The target was alanine–tRNA ligase from Streptococcus.

Target sequence: MKEKAAAAAAGDVFKNVQEANGHRYIASQVSVSDAGALRTFADNWKQKDYSDVLVLVAAIGDKVNVLVASKTKDVHAGNVIKELAPIVDGRGGGKPDMAMAGGSNQAKIQELLDAVAGKL

Starting nanobody, numbered sequentially along the chain: EVQLVESGGGLVQPGGSLTLSCAASGSLERFDLIAWYRQAPGKKRELVAGIFRSGSTIYMDSVKGRFTISRDNAKNSVYLQMNSLRAEDTAVYYCAALRLGGVFKEYWGQGTLVTVSS

A model of the two together, with the target as the first chain:
């Protein structure tokens, strides 16, 4: 069910493309029970030209997991994660093309999603 | 740090079966995702199948019903049973283990070649 729901949601997750600072991006909360599933969404996103940047957030248990992926040299995923993670009282890092964070403030997820445009 | 070694690749006819193995130098229980990826000539590396920390699994659409991922924590190993093989399954198959808590880390094996040809 969760794998099926994740597969069905993949199309829904990637349909709302926004734009900021010349970059197309997706910023969505996804409903998953395993943090590893965020990586599988990013793998699917890489196979097609959905957007230049992907930001996913998941509330799992009492934690927040954030993933940022980038196909453009102009946006460094690790830097974006460093700017977004504090919003959910979290920390993280990674590479220019992919980075992740873990946090604890589930009440601030929408604030994190709203902040993405200003960090590109 | 963990080292991953794949084995079990080879030449097989369409419709045949192979079992790929991924042996780890240490415990796999700490990883959030253990997965098989594949890369065919001229194509991007793609996720084939994965098993999460919880034991739940995920498969790419084209392999559902034909491939099965499994894990044996006592042997520090992950397996990919591949049935009803097709020419388009020809690729180098890689085992990967990913830890997502704190700083993101990923570990990759060297790959094992699977060739499906008459």
């Amino acid at each position: 069910m969760k794998e099926k729901a994740a597969a069905a949601a993949a199309g829904d997750v990637f349909k709302n493309v926004q734009e900021a600072n010349g970059h197309r991006y997706i910023a969505s909360q996804v409903s998953v029970s395993d943090a590893g599933a965020l990586r599988t969404f990013a793998d699917n996103w890489k196979q097609k030209d959905y957007s230049d940047v992907l930001v996913l957030v998941a509330a799992i248990g009492d934690k927040v997991n954030v993933l940022v992926a980038s196909k453009t040299k102009d946006v460094h995923a690790g830097n974006v994660i460093k700017e977004l993670a504090p919003i959910v009282d979290g920390r993280g890092g990674g590479k220019p093309d992919m980075a992740m964070a873990g946090g604890s403030n589930q009440a601030k997820i929408q604030e994190l999603l709203d902040a993405v445009a200003g960090k590109l | 740090e963990v080292q991953l070694v794949e084995s079990g690749g080879g030449l097989v006819q369409p419709g045949g079966s192979l079992t790929l193995s991924c042996a780890a130098s240490g415990s796999l229980e700490r990883f959030d995702l253990i997965a098989w990826y594949r890369q065919a000539p001229g194509k991007k590396r793609e996720l084939v199948a994965g098993i999460f920390r919880s034991g739940s699994t995920i498969y790419m659409d084209s392999v559902k019903g034909r491939f099965t991922i499994s894990r044996d924590n006592a042997k520090n190993s992950v397996y990919l049973q591949m049935n009803s093989l097709r020419a388009e399954d020809t690729a180098v198959y890689y085992c990967a283990a990913l830890r997502l808590g704190g700083v993101f880390k990923e570990y990759w094996g060297q790959g094992t070649l699977v060739t499906v040809s008459s």

All structures and binding changes described here were computed, not measured.

The predicted binding verdict on I34M with F52T in the binder was much worse than the starting design. In CDR2, F52 had rested against target D34 and the helix residues G36, A37 and T40, whereas I34 in CDR1 had made no lasting contact. The mutant could not be placed reliably on the target, and neither mutation could be blamed alone. The starting design remained the parent.

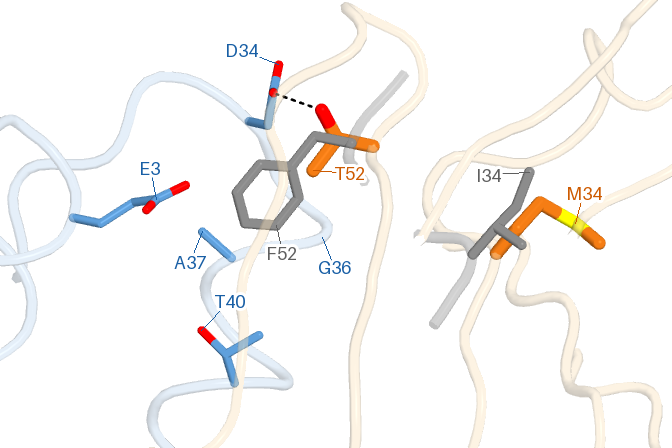
F52T and I34M near target D34, G36, A37 and T40, with old side chains gray, new ones orange and target residues blue. Here and below, any dashes link polar atoms that lie close in one sampled model; some don't hold up in repeat predictions, and the text doesn't count them.

Two changes were made to the binder, T57L and F104Y, and the predicted outcome was a large improvement. In CDR3, Y104 kept the phenylalanine's packing against target M98 and M100 and added a hydrogen bond to target R39. Position 57 in CDR2 merely went from brushing target E3 to brushing M1 and A5. Tyrosine's hydroxyl, which adds a polar contact without sacrificing the ring, seemed the likelier cause, although it was not tested alone. This mutant became the parent.

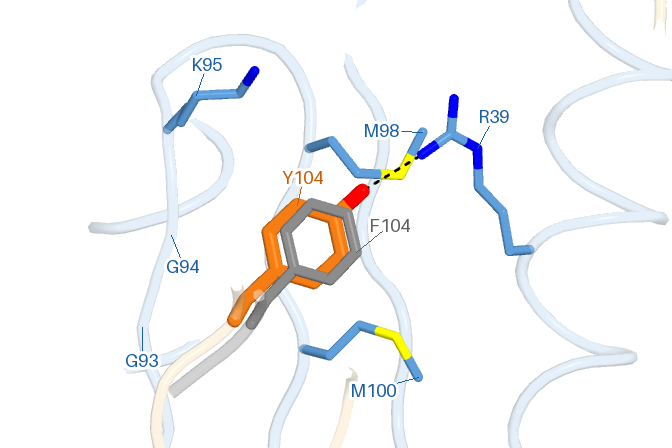
F104Y beside target R39, M98 and M100.

For the D32P and I58V mutant, predicted affinity fell sharply relative to the parent. D32 in CDR1 had only grazed target G36, while I58 in CDR2 had leaned on target T40. No dependable bound arrangement emerged. Proline restricts the backbone and valine is a carbon shorter than isoleucine, so either a distorted loop or looser packing could have contributed.

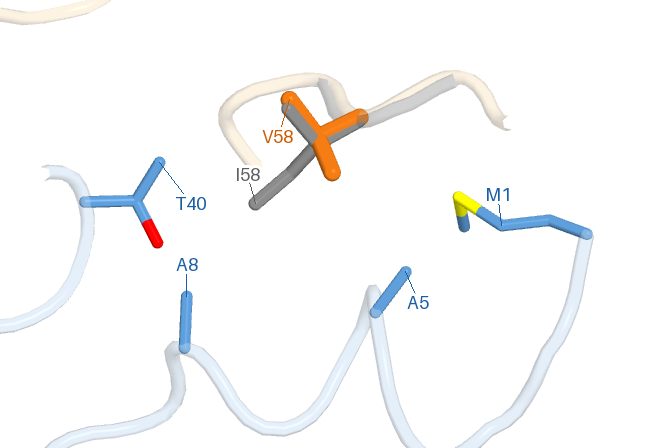
I58V overlaid on the parent's pose, near target M1, A5, A8 and T40.

With F52Y and L100V, the binder was predicted to hold the target far less firmly. Y52 kept the old ring's contacts and added a hydrogen bond to target T40, and V100 in CDR3 still met target A35 and M100. Elsewhere, binder D32 gained contact with target A35, but framework R45 lost its backbone hydrogen bond to target Q47, and Y104 came away from target M98. The new bond may have come with a less favorable overall fit.

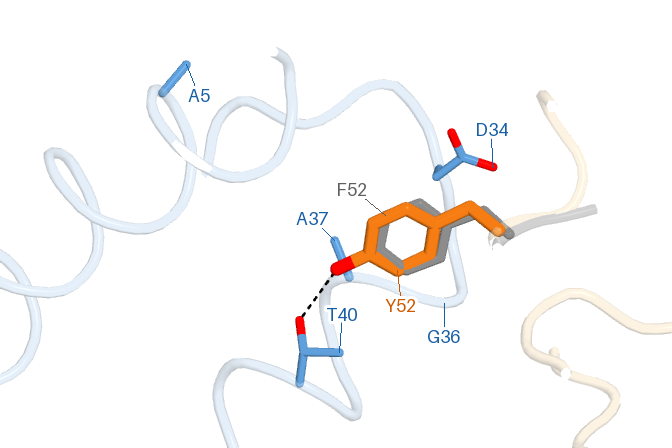
F52Y beside target D34, G36, A37 and T40.

For S56R with L100R, the computed verdict was much weaker binding. S56 in CDR2 had lightly touched target K2 and D34, and L100 had sat against target A35 and M100. The mutant's position was too uncertain to yield contacts. Arginine at 100 would bring a positive charge to a nonpolar patch near target R39, a plausible mismatch, though the other arginine may also have mattered.

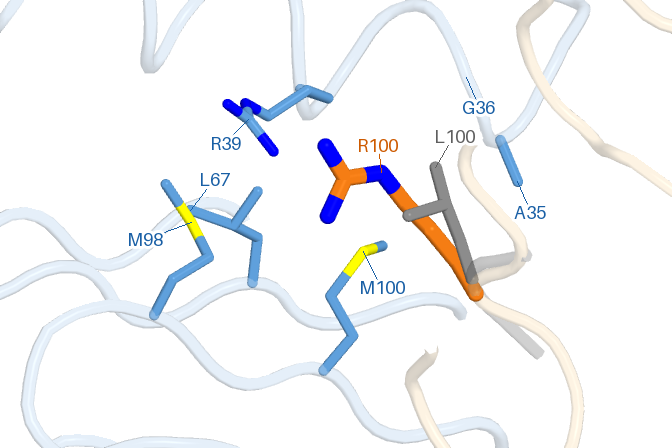
L100R overlaid on the parent's pose, near target A35, R39 and M100.

The binder next received F52K and E106A, and predicted binding declined steeply. E106 in CDR3 had formed salt bridges with target R39 and K95, which alanine cannot make. At the same time, a flexible, charged lysine replaced the ring lying over target G36 and A37. Either change might explain why no convincing complex was found.

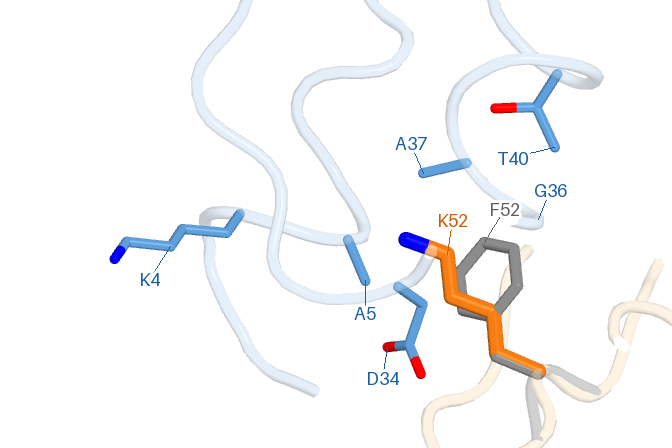
F52K overlaid on the parent's pose, near target D34, G36, A37 and T40.

For the I58Q and L98D mutant, modelled affinity dropped far below the parent's. Binder I58 had packed against target T40, and L98 in CDR3 against target R39. An aspartate near an arginine might look attractive, but arginine also has a hydrocarbon stem that suits nonpolar neighbors. Losing two hydrophobic side chains may have been the cost, though there was no trustworthy pose in which to check.

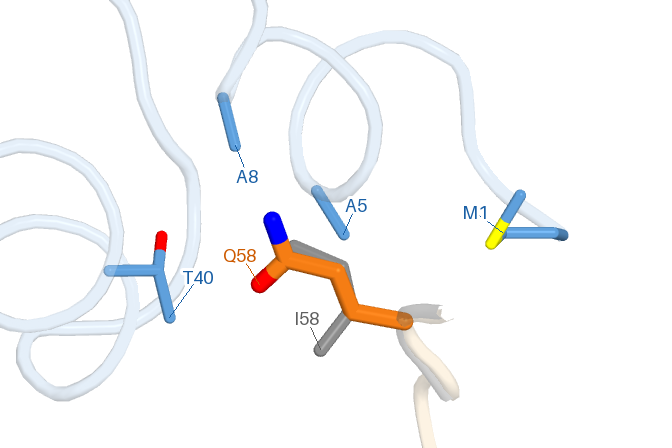
I58Q overlaid on the parent's pose, near target A5, A8 and T40.

With D32N and S56E, the binder was expected to grip the target much more weakly. Both positions had been peripheral, with D32 skimming target G36 and S56 skimming target K2 and D34. The mutant had no well-defined placement. Glutamate might have repelled target D34, but such faint original contacts did not explain so large a loss.

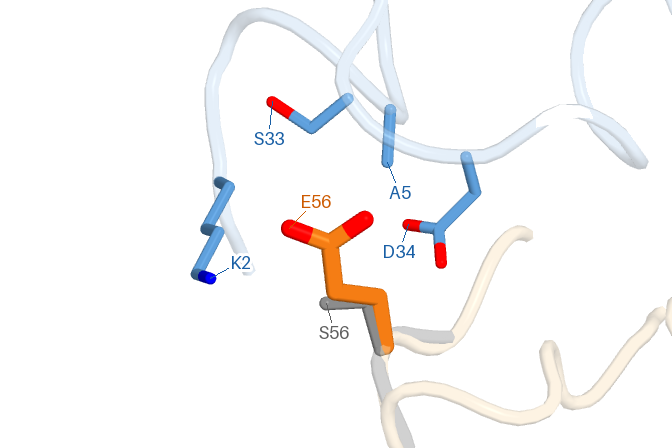
S56E overlaid on the parent's pose, near target K2, S33 and D34.

The verdict on D32E with E106F was that predicted binding worsened greatly. The first mutation only lengthened an acidic side chain near target G36. The second removed the charge that had paired with target R39 and K95, and no reliable complex resulted. Alongside the E106A mutant, this suggested that bulk was no substitute for the carboxylate.

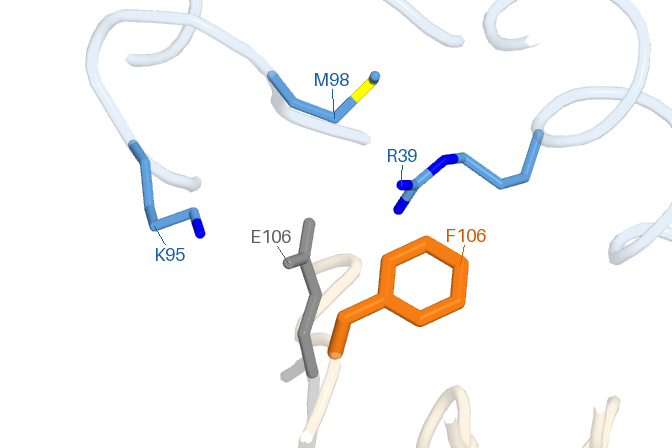
E106F overlaid on the parent's pose, near target R39, K95 and M98.

L100F and Y104V were introduced together, and the outcome was a large decline in computed binding. Valine could supply neither the hydrogen bond from Y104 to target R39 nor a broad ring to cover target M98 and M100. Phenylalanine, meanwhile, may have crowded the space that leucine had filled by target A35. The mutant did not dock convincingly, so both explanations remained inferences.

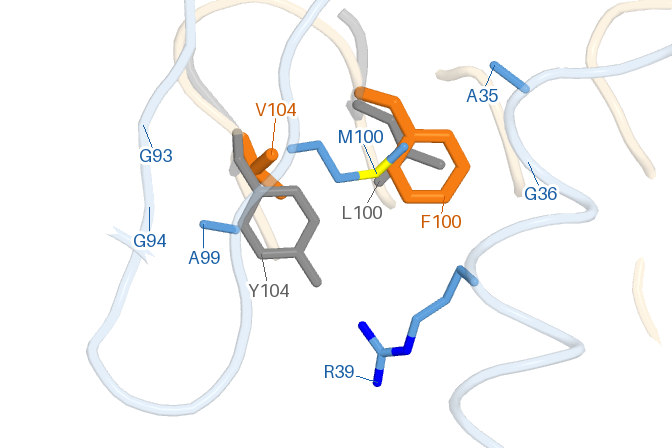
L100F and Y104V overlaid on the parent's pose, near target A35, R39, G93 and M100.

For the D32S and F52E mutant, predicted affinity fell a long way. Serine replaced a residue only just in reach of target G36, while glutamate put a negative charge where F52 had touched target D34 and the adjoining helix. Repulsion between the two acids was a reasonable suspect, but the bound geometry was unresolved.

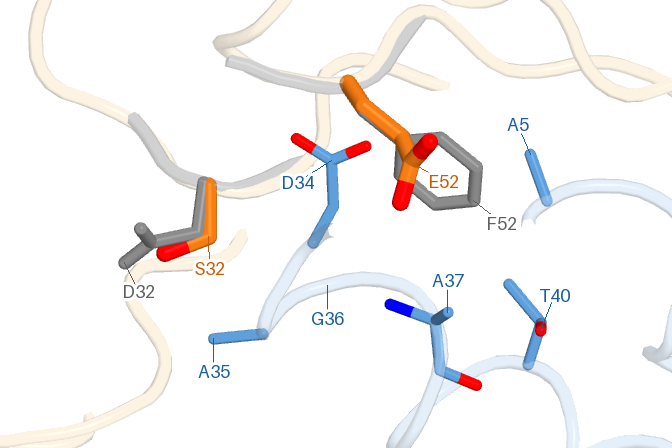
F52E and D32S overlaid on the parent's pose, near target D34, A35, G36 and T40.

With I58T and G102K, the binder's modelled hold on the target was far looser. Threonine offered target T40 less nonpolar surface than isoleucine had. In CDR3, binder G102 had made glancing contact with target G92, and lysine there would add positive charge near target R91. With no credible pose, neither possibility could be examined.

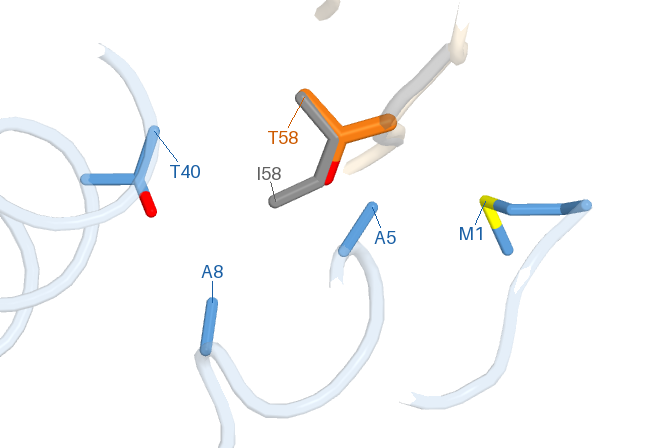
I58T overlaid on the parent's pose, near target A5, A8 and T40.

The verdict on R30G with F52T was improved predicted binding. Position 30 in CDR1 had no persistent target contact before or after. T52 gave up the ring's contacts with target A37 and T40, stayed against D34 and G36, and gained a hydrogen bond to D34. Binder L33 left target R39 as L100 reached it, while binder D32 and Y104 picked up target A35 and G93, respectively.

A small hydroxyl-bearing side chain plausibly suited the target's aspartate, though glycine may also have helped by relaxing CDR1. F52T had fared badly alongside I34M in the starting design, so its partner mutation or its background evidently mattered. R30G and F52T were both carried forward.

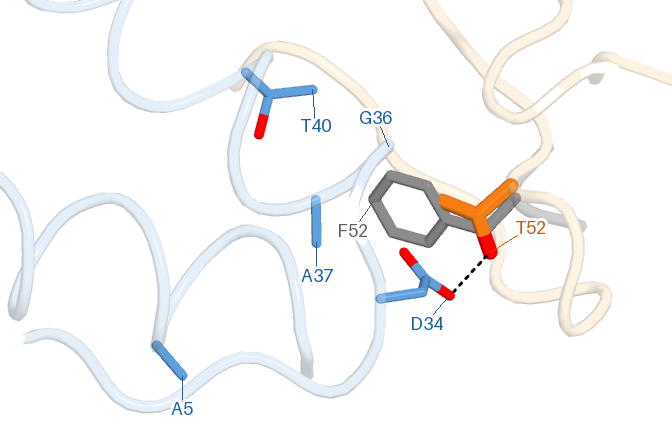
F52T beside target D34, G36, A37 and T40.

The new parent was given L98M and G102Q, and the outcome was an improvement in predicted binding. Binder M98 lay against target R39, as leucine had. Where glycine had scarcely reached target G92, Q102 packed against the target's strand residues R91 and G102 and hydrogen-bonded to the latter's backbone. A neutral amide is well suited to exposed backbone and offered the more visible explanation, although methionine may have shared the credit. This mutant became the parent.

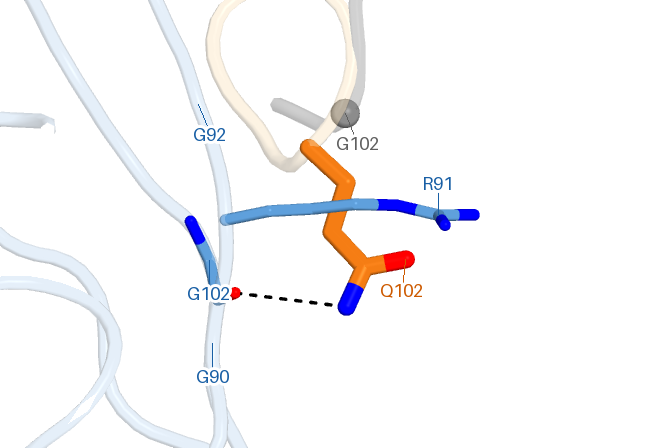
Binder G102Q beside target G90, R91, G92 and G102.

For the I58V and L100M mutant, computed affinity fell relative to the parent. V58 still touched target T40, and the new methionine kept leucine's contacts with target A35, R39 and M100 while adding G36. Binder L33 regained target R39, but Y104 lost target G93. Touching more of the helix was thus no guarantee of a better fit, perhaps because Y104 shifted or valine packed less snugly.

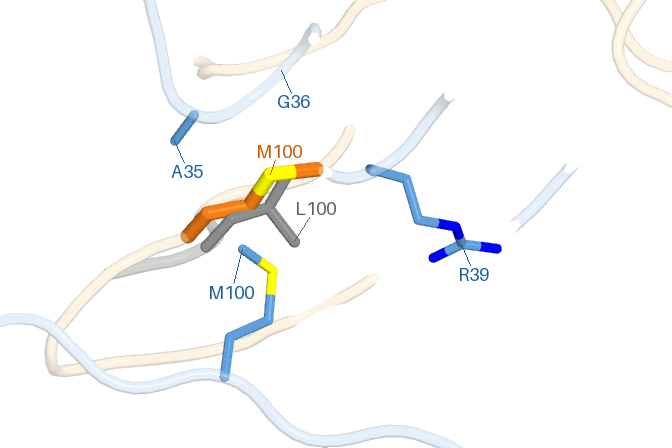
Binder L100M beside target A35, G36, R39 and M100.

With L33I and E106Y, the binder was predicted to hold on much less tightly. L33 in CDR1 had rested on target G36, and isoleucine changed the branching there. Tyrosine removed the charge behind the salt bridges to target R39 and K95. Like the earlier mutants lacking E106, this one could not be positioned with confidence, which again pointed toward that charge.

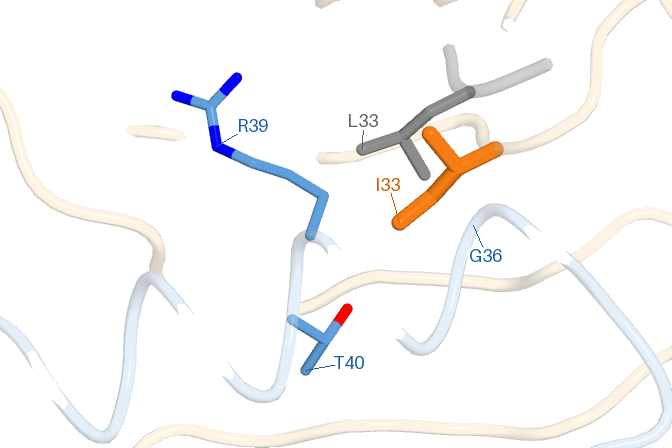
L33I overlaid on the parent's pose, near target G36, R39 and T40.

For S54Y with L100M, the modelled verdict was much poorer binding. S54 in CDR2 had hydrogen-bonded to target D34 through both backbone and side chain, whereas tyrosine merely leaned against it. Methionine again added target G36, and binder L33 again met target R39, but Y104 lost both target G93 and G94. The drop was larger than with the previous L100M mutant, suggesting that the serine's bonds mattered. The parent was retained.

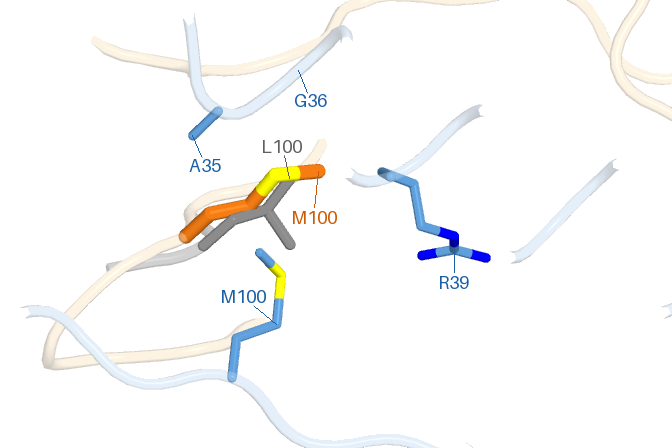
Binder L100M among target A35, G36, R39 and M100.

The best design overall carried R30G, F52T, T57L, L98M, G102Q and F104Y. It had a confidently modelled interface and was predicted to bind far better than the starting nanobody.

Its sequence: EVQLVESGGGLVQPGGSLTLSCAASGSLEGFDLIAWYRQAPGKKRELVAGITRSGSLIYMDSVKGRFTISRDNAKNSVYLQMNSLRAEDTAVYYCAAMRLGQVYKEYWGQGTLVTVSS

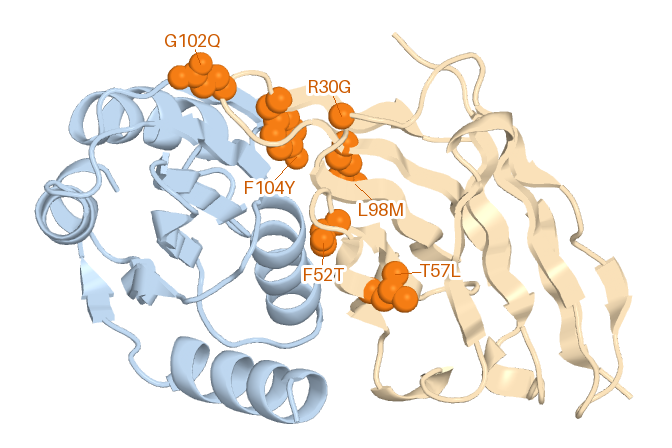
The whole final complex, with the target pale blue, the binder pale orange and the side chains that differ from the start as orange spheres.

Against this target, the predictions favored a CDR3 that surrounded target R39 and reached onto the neighboring strands. That meant glutamate at 106 to pair with target R39 and K95, and tyrosine at 104 to hydrogen-bond to R39 while covering target G93, G94, M98, A99 and M100. It also meant nonpolar packing from methionine at 98 and leucine at 100, and glutamine at 102 to reach the target's backbone.

In CDR2, the predictions favored small hydroxyl-bearing residues, T52 and S54, around target D34, and isoleucine at 58 against target T40. Binder D32 and L33 rested on target A35 and G36. Framework Y37 hydrogen-bonded to target D43 and L47 packed against T40 and D43, though neither framework position was varied.

The predictions disfavored mutants that removed the charge at 106, put a charge at 52, 98 or 100, placed tyrosine at 52 or 54, or replaced D32, S56, I58, L100 or Y104. Because mutations always came in pairs, these warnings were strongest where a decline recurred with different partners.